Designing an antibody against a DUF167 domain

This site poses a problem of mixed chemistry. Hydrophobic side chains and strand backbone lie among acidic and basic residues, so a binder has to cover the greasy patches while leaving nearby charges and polar groups with either a partner or water. The target is a DUF167 domain-containing protein from a Euryarchaeota archaeon, and the binder is an antibody Fv. All structures and binding effects described here are computed, and none is measured.

Target sequence: MRIEVVVRPGLRHIEEKEGRILVYTTEPKERNKANIDVTKQIAKYFSVSSGEVRIISGQSSRRKVFEIGDR

Starting design: VH: EVQLVESGGGLVQPGGSLRLSCAASGFTLSDYEMHWVRQAPGKGLEWVASIYSGTGVTSYADSVKGRFTISADTSKNTAYLQMNSLRAEDTAVYYCAREKLISSGLILPLGFEYWGQGTLVTVSS VL: DIQMTQSPSSLSASVGDRVTITCRASQSVGNFLAWYQQKPGSAPSLLIYSASSLQSGVPSRFSGSRSGTDFTLTISSLQPEDFATYYCQQLHSPRSMTFGQGTKVEIK

Here is the predicted structure of the unmutated complex.
Amino acid sequence: MRIEVVVRPGLRHIEEKEGRILVYTTEPKERNKANIDVTKQIAKYFSVSSGEVRIISGQSSRRKVFEIGDR
Amino acid sequence: EVQLVESGGGLVQPGGSLRLSCAASGFTLSDYEMHWVRQAPGKGLEWVASIYSGTGVTSYADSVKGRFTISADTSKNTAYLQMNSLRAEDTAVYYCAREKLISSGLILPLGFEYWGQGTLVTVSS
Amino acid sequence: DIQMTQSPSSLSASVGDRVTITCRASQSVGNFLAWYQQKPGSAPSLLIYSASSLQSGVPSRFSGSRSGTDFTLTISSLQPEDFATYYCQQLHSPRSMTFGQGTKVEIK
């Protein structure tokens, strides 16, 4: 399963708005910290382990694509 | 113009194996997540497995995990379902289906837009 | 796994009736819900995606809505060709894209 998300600064939560998944994180600017936190939030939201969630594009962008599933 | 054609169904004994094929036309298989869905006679729909052949990522229903393998041959534009250790409860019409994508390029799990007509698998002694 | 419970399991209605079918998720699925129609001897066809978006070519008498974990398919004026079984599907769980058990609609 592939999903596109938009990452925003703010209190940790996920919302659906205008057909988009918005992921809020308090982890600023440090790309690796924000990506780790967003990955954890996505895993919780979809009830999967973090090891099943991979960022596949947009590692340095607010618009990111994640892939969920077995390799 | 999009078409999905399943084949490879038939009668098999418990513990046997079958390989189903889903020949796709009118689109490039590796651009879409493909699914197998089955329906036992007189029963509802049951999702079985998925593959995104662009990355090779798969998922399986618990009822088939370890027994079934979904795969694709992108050079033949064809997806496959290898079914091993078949049981009577695997008796069903098996459909292949293609995920919906929308023109905005938004990537989300939306639903299954195209379906084949199905192939019957009967597991009986 | 996310269970999808449809209600009713079957119904009979007259041409022109407003028909409502509900589907309840055992946990939140967001808007990752589709509705399908299946006529006897045929594959399912997509009616509604993203809980409320009408699939291209589907008549406007069909609509979908969401309230929390409760989802509704409505047929505003039932037609003879709407005799079918209807399924909801959640696509939130990547490993168990579960269908409801179905609702058979019979024309009275």

Antibody residues carry H: for the heavy chain or L: for the light, and residues without a prefix belong to the target. Numbering runs sequentially along each chain. Each variant is built on the best design so far and compared with it.

The first variant changes H:proline 109 to arginine and L:asparagine 31 to lysine. The proline, in CDR-H3, rests on Met1, while the asparagine, in CDR-L1, lies against Glu16 and makes a backbone hydrogen bond with it. The pair ranks far worse and is dropped. No reliable pose emerges, so neither substitution can be singled out.

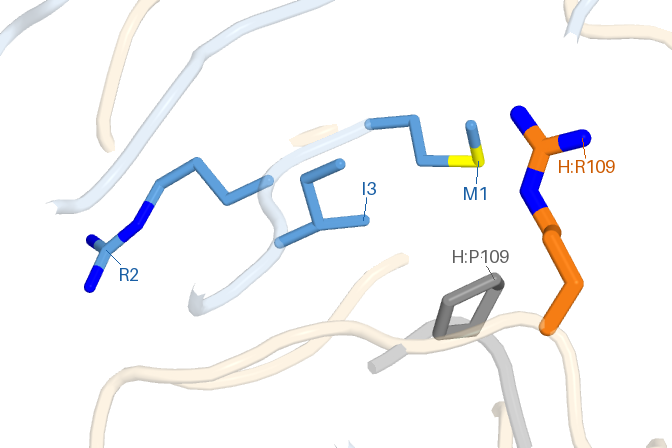
H:proline 109 to arginine near Met1, Arg2 and Ile3, with the old side chain gray, the new one orange and target residues blue. Dashes in these pictures mark polar contacts in a single prediction; the text follows the consensus of the predictions, so the two can differ.

Next come two substitutions in CDR-L3, L:histidine 92 to leucine and L:arginine 95 to lysine. The histidine sits against helical Tyr45 and Phe46 and hydrogen-bonds to the Tyr45 backbone, and the arginine forms a salt bridge with Glu52. The predicted loss is large, and the starting design stays. The pose is uncertain, but a leucine side chain could not supply the histidine's hydrogen bond.

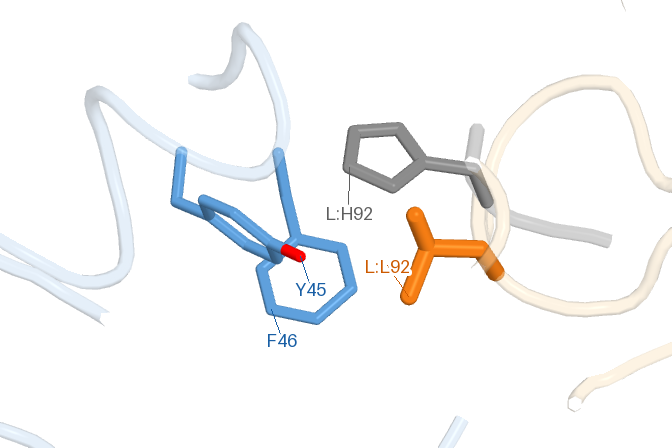
L:histidine 92 to leucine beside Tyr45 and Phe46.

H:threonine 55 to phenylalanine is paired with H:leucine 106 to isoleucine. The threonine, in CDR-H2, touches and hydrogen-bonds to Glu67, and the leucine, in CDR-H3, covers Gly19. This variant ranks worse and is set aside. H:Phe55 spreads over Arg54, Ile56 and Glu67 without the hydrogen bond, H:Ile106 meets Arg20, and H:Glu33 ends up near Glu67. A lost polar partner and crowded negative charges may outweigh the added packing.

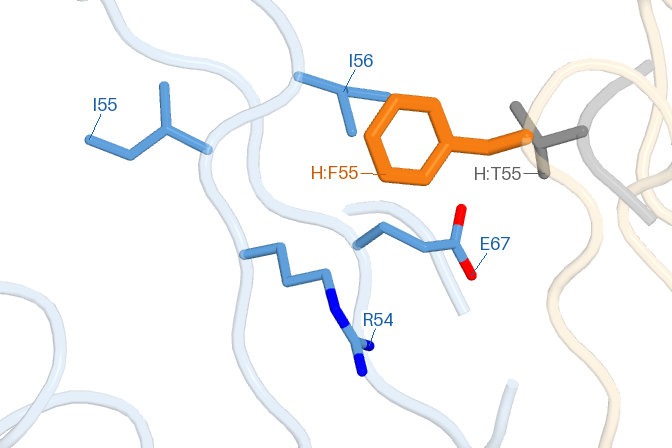
H:threonine 55 to phenylalanine among Arg54, Ile55, Ile56 and Glu67.

Within CDR-H2, H:tyrosine 52 to isoleucine accompanies H:serine 59 to aspartate. The tyrosine leans on Arg2, and the serine only grazes Gly69. The result is predicted to bind far worse and is discarded. With no dependable pose, the cause is open, although the aspartate would bring negative charge toward an already acidic stretch of the target.

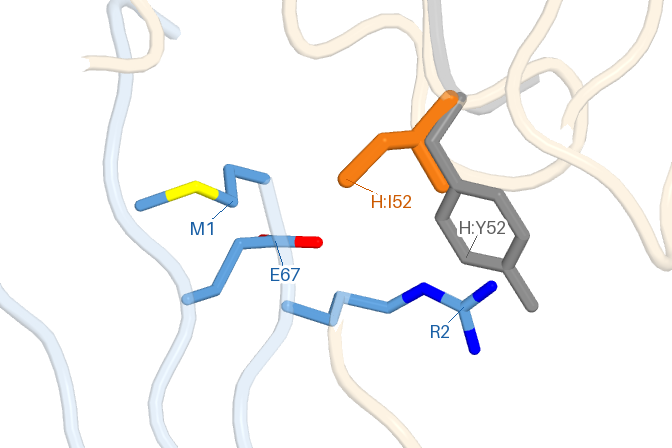
H:tyrosine 52 to isoleucine near Met1, Arg2 and Glu67, with the variant laid onto the earlier design's pose.

H:glutamate 33 to aspartate shortens a CDR-H1 side chain that hydrogen-bonds to the backbone of Met1. This single substitution brings a large predicted loss and is not kept. The complex cannot be placed with confidence. Since the charge is unchanged, the likely problem is reach, as aspartate is shorter by a methylene group.

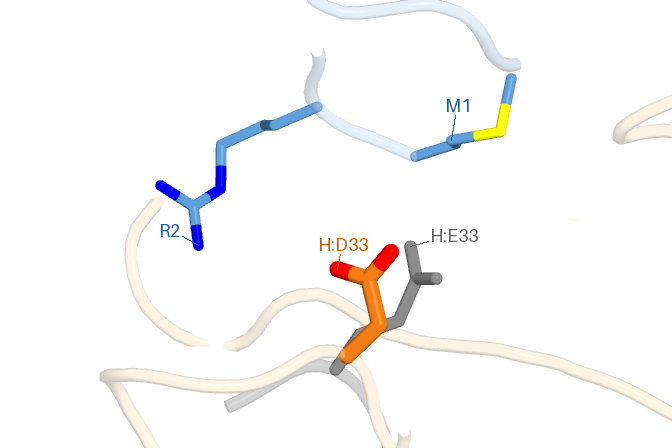
H:glutamate 33 to aspartate beside Met1 and Arg2.

L:arginine 95 to lysine now appears alone, at the salt bridge with Glu52. It ranks better and becomes the best design so far. The lysine keeps the bridge and also packs against Glu52, perhaps because its slimmer tip fits more closely. Elsewhere, H:Ile107 adds a backbone hydrogen bond to Glu4, and H:Lys65 loses its bridge to Asp70. This outcome points to L:Leu92 as the source of the earlier pair's loss.

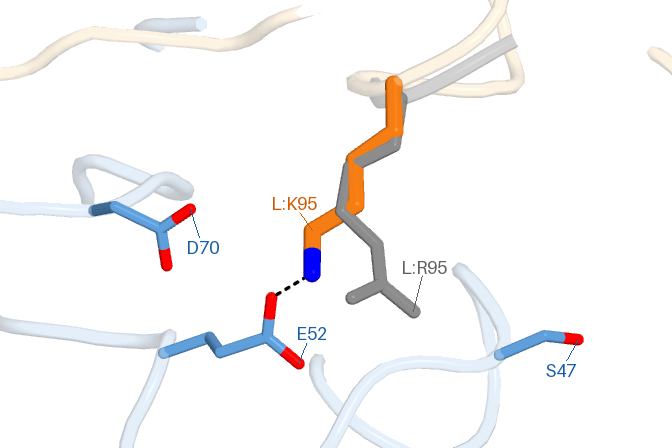
L:arginine 95 to lysine near Ser47, Glu52 and Asp70.

The following variant combines H:glutamate 99 to aspartate with L:leucine 91 to isoleucine. The glutamate, in CDR-H3, pairs with Arg2, and the leucine, in CDR-L3, just brushes Met1. Together they are predicted to destabilize the complex greatly, and both are dropped. No trustworthy pose shows whether the shorter acid or the altered branching is responsible.

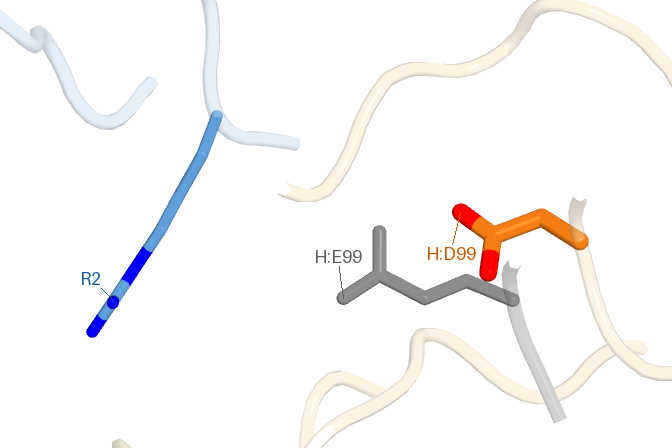
H:glutamate 99 to aspartate beside Arg2.

H:tyrosine 52 to arginine comes with H:leucine 106 to serine. At this stage the tyrosine rests on Arg2 and the leucine on Glu4. There is a predicted gain, and both substitutions carry forward. H:Arg52 still packs on Arg2, despite their like charges, and forms a salt bridge with Glu67. H:Ser106 stays against Glu4, while H:Glu99 loses its bridge to Arg2. The new ion pair is a plausible reason, though a small polar residue may also suit Glu4.

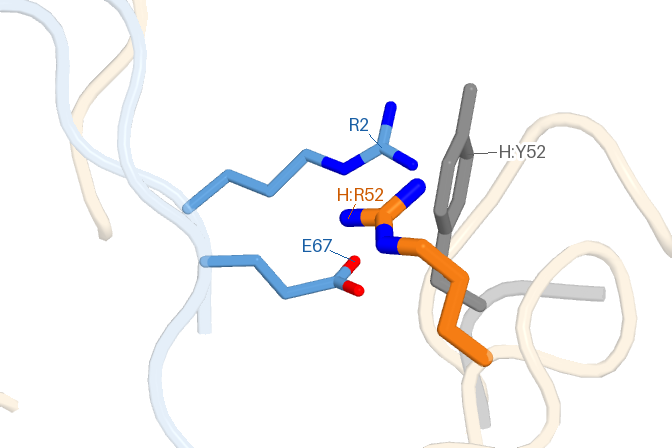
H:tyrosine 52 to arginine with Arg2 and Glu67.

H:valine 57 to phenylalanine is tried alongside H:serine 106 to leucine. The valine, in CDR-H2, contacts Glu67, Gly69 and Arg71, and the serine contacts Glu4. The variant ranks far worse, so valine and serine remain. The ring reaches additionally to Arg54 and Ile68, the leucine hardly meets Glu4 or Gly19, and H:Glu33 again approaches Glu67. The extra bulk may shift the binder unfavorably, even as it touches more residues.

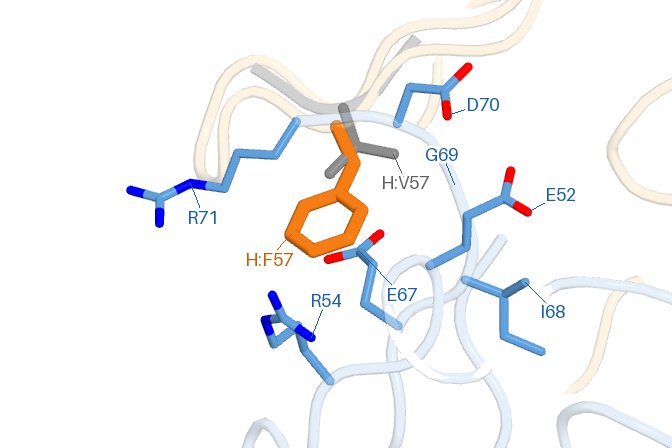
H:valine 57 to phenylalanine near Arg54, Glu67, Ile68, Gly69 and Arg71.

At the margins, H:glycine 56 to lysine joins L:glycine 30 to arginine. The heavy-chain glycine skims Asp70 and Arg71, and the light-chain one skims Glu16. The pair is predicted to bind worse and is left behind. Neither new charge finds a salt bridge: the lysine stays peripheral and the arginine lies on Tyr45. L:Asn31 loses its hydrogen bond to Glu16, and contacts with Arg71 and Glu4 disappear, possibly because the loops depend on glycine's flexibility.

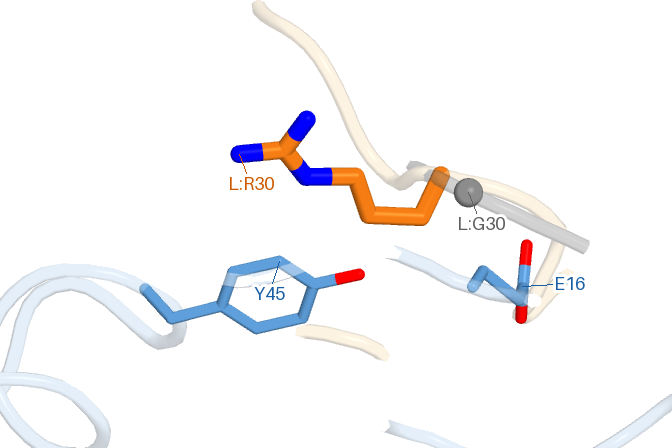
L:glycine 30 to arginine near Glu16 and Tyr45.

Another variant makes H:valine 57 to tyrosine and L:leucine 91 to lysine. The valine sits against Glu67, Gly69 and Arg71, and the leucine is at the fringe of Met1. A large predicted loss rules the pair out. The tyrosine misses Arg71, the lysine gains no partner, and H:Ser106 leaves Glu4. Both aromatic replacements of H:Val57 fare badly, which suggests limited room, but neither is tested alone.

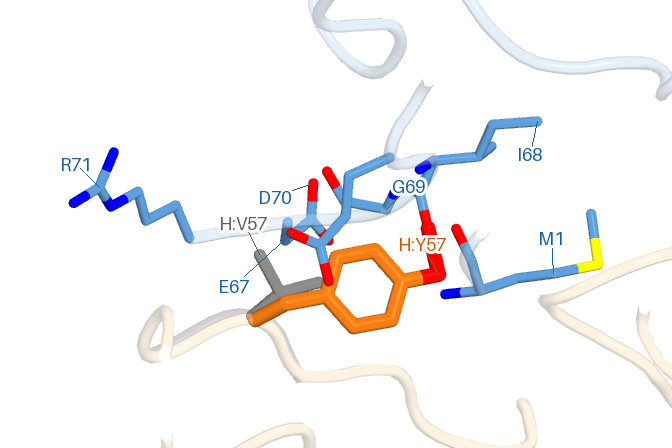
H:valine 57 to tyrosine near Glu67, Ile68, Gly69, Asp70 and Arg71.

H:threonine 58 to tyrosine is combined with L:phenylalanine 32 to leucine. The threonine, in CDR-H2, shares a backbone-to-backbone hydrogen bond with Asp70, and the phenylalanine, in CDR-L1, covers Ile21 and Phe46. These substitutions are predicted to stabilize the complex, giving a new best design so far. H:Tyr58 keeps the bond and lays its ring against Asp70 and Arg71, while L:Leu32 scarcely reaches Phe46. H:Leu108 gains contact with Ile3, and framework L:Arg66 bridges to Glu16 as L:Asn31 stops packing there. Either the added ring or this resettling could explain the gain.

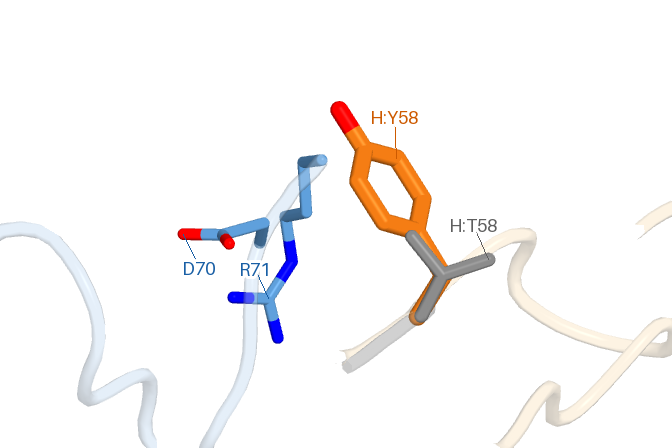
H:threonine 58 to tyrosine beside Asp70 and Arg71.

H:glutamate 33 to phenylalanine and H:serine 59 to arginine follow. The glutamate bonds to the Met1 backbone, and the serine lightly touches Gly69 and Asp70. This combination ranks far worse and is rejected. It yields no convincing pose. Phenylalanine cannot replace the glutamate's hydrogen bond, which fits the aspartate result, although the arginine may contribute.

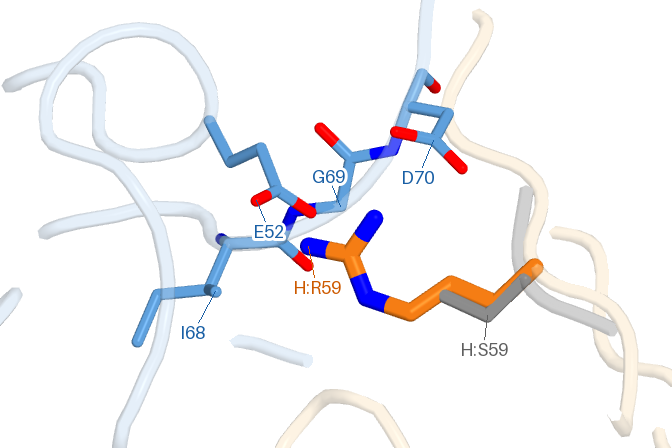
H:serine 59 to arginine near Glu52, Ile68, Gly69 and Asp70, with the variant laid onto the earlier design's pose.

H:proline 109 to glycine removes the ring that rests on Met1. The variant is predicted to bind far worse, and the proline stays. Glycine makes no lasting target contact, and nearby H:Ile107 loses both its backbone hydrogen bonding to Glu4 and its packing on Val65. Proline restricts backbone rotation, so it probably holds CDR-H3 in a shape that pairs with the target strand.

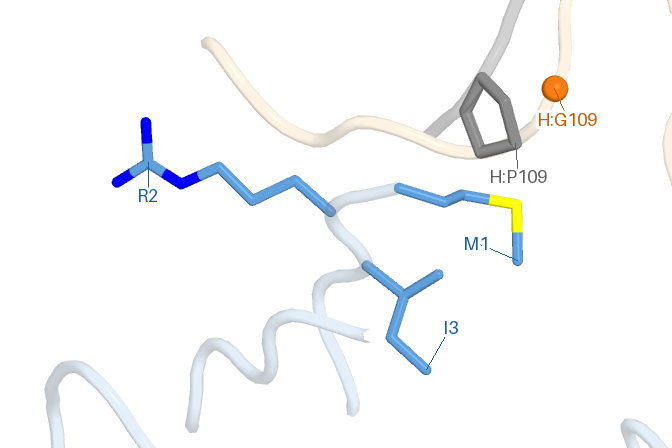
H:proline 109 to glycine near Met1, Arg2 and Ile3.

H:proline 109 to arginine, now on its own, replaces the same Met1 contact with a long, charged side chain. The predicted loss is large, and the substitution is dropped. Arginine still touches Met1, and a few contacts appear elsewhere, but H:Ser106 leaves Glu4, H:Ile107 loses part of its hydrogen bonding there, and L:Arg66 releases Glu16. Touching Met1 seems insufficient without proline's hold on the loop.

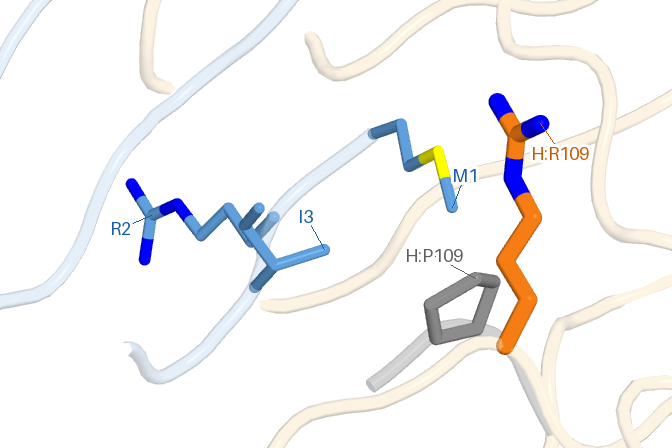
H:proline 109 to arginine near Met1, Arg2 and Ile3.

H:arginine 52 to tryptophan and L:lysine 95 to arginine alter the residues that bridge to Glu67 and Glu52, respectively, with the former also lying on Arg2. The variant ranks far worse and is not adopted. Tryptophan keeps only the Arg2 packing, and L:Arg95 this time hydrogen-bonds to the Ser47 backbone. Losing both salt bridges is the likely cost.

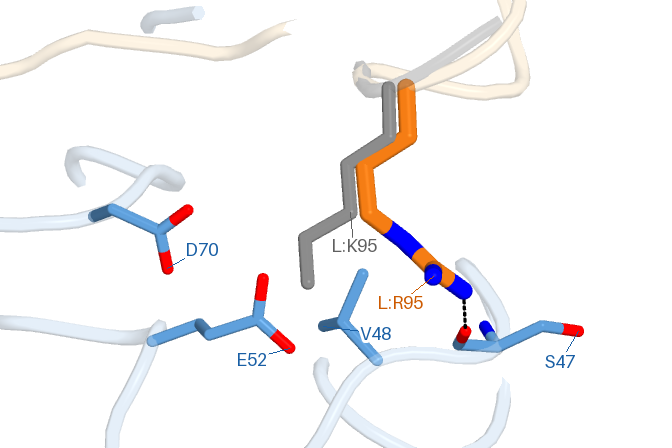
L:lysine 95 to arginine near Ser47, Val48, Glu52 and Asp70.

H:tyrosine 58 to tryptophan is paired with L:lysine 95 to isoleucine. The tyrosine holds Asp70 and Arg71, and the lysine pairs with Glu52. The outcome is a predicted loss, so neither is retained. Tryptophan preserves the tyrosine's contacts, whereas isoleucine trades the salt bridge for packing on Val48. That trade is the more likely cause, though it is not isolated.

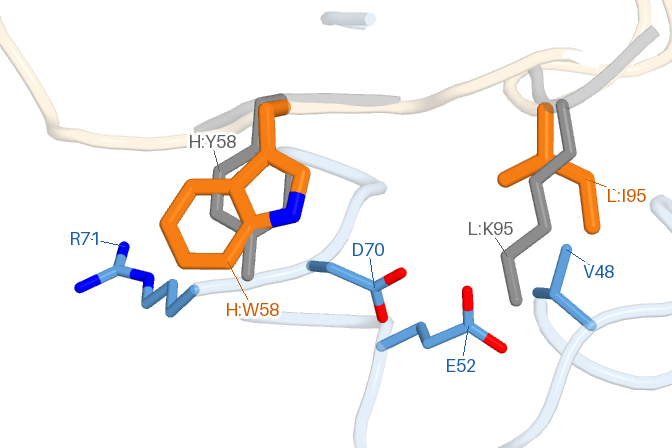
H:tyrosine 58 to tryptophan and L:lysine 95 to isoleucine with Val48, Glu52, Asp70 and Arg71.

H:threonine 55 to serine trims a methyl group from a residue that touches and hydrogen-bonds to Glu67. It ranks about the same, and threonine is kept. Serine retains the bond without the packing, suggesting that the hydroxyl matters more than the methyl.

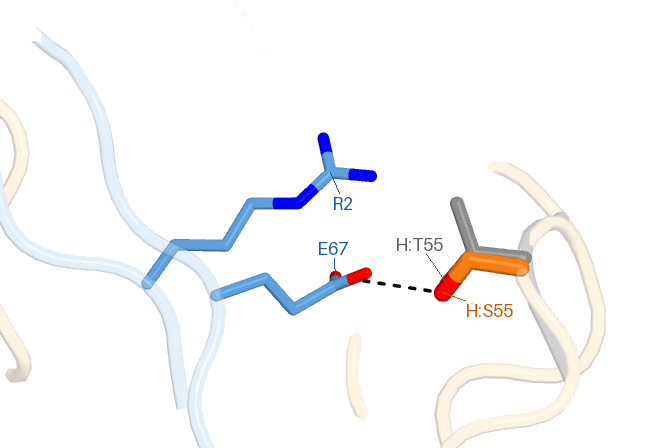
H:threonine 55 to serine near Arg2 and Glu67.

The best design overall carries H:Arg52, H:Tyr58, H:Ser106, L:Leu32 and L:Lys95. It ranks far better than the start, and its predicted interface is confident.

Final design: VH: EVQLVESGGGLVQPGGSLRLSCAASGFTLSDYEMHWVRQAPGKGLEWVASIRSGTGVYSYADSVKGRFTISADTSKNTAYLQMNSLRAEDTAVYYCAREKLISSGSILPLGFEYWGQGTLVTVSS VL: DIQMTQSPSSLSASVGDRVTITCRASQSVGNLLAWYQQKPGSAPSLLIYSASSLQSGVPSRFSGSRSGTDFTLTISSLQPEDFATYYCQQLHSPKSMTFGQGTKVEIK

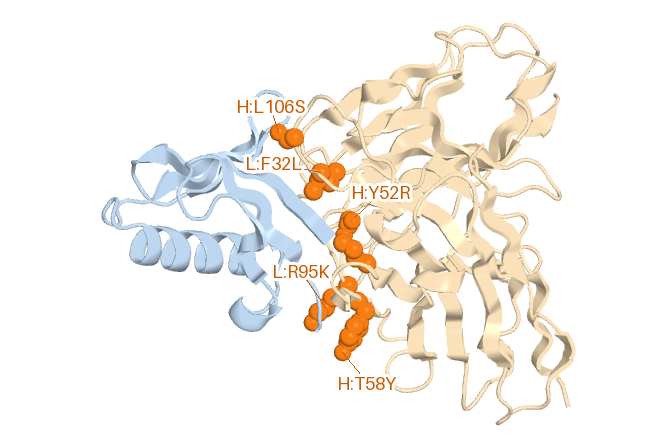
The final complex, with the target pale blue, the binder pale orange and side chains that differ from the start as orange spheres.

The predictions favor a binder that holds the target's first strand precisely. H:Glu33 supplies an acid long enough to reach the Met1 backbone, and H:Pro109 covers Met1 while probably shaping the loop that pairs H:Ile107 with Glu4. H:Leu108 and L:Pro94 add hydrophobic contacts in the model, though neither is varied. Against Tyr45 and Phe46, L:His92 offers both a ring and a hydrogen bond.

Around this core, the predictions favor well-placed partners for the target's acids: lysine at L:95 for Glu52, and arginine at H:52 with a small hydroxyl residue at H:55 for Glu67. Tyrosine at H:58, serine at H:106 and leucine at L:32 belong to favored pairs, although their separate contributions, like that of H:Arg52, are unresolved. The predictions argue against shortening H:Glu33 or replacing H:Pro109 and, less directly, against aromatic bulk at H:55 or H:57, added charges that find no partner, and exchanging a salt bridge for hydrophobic contact.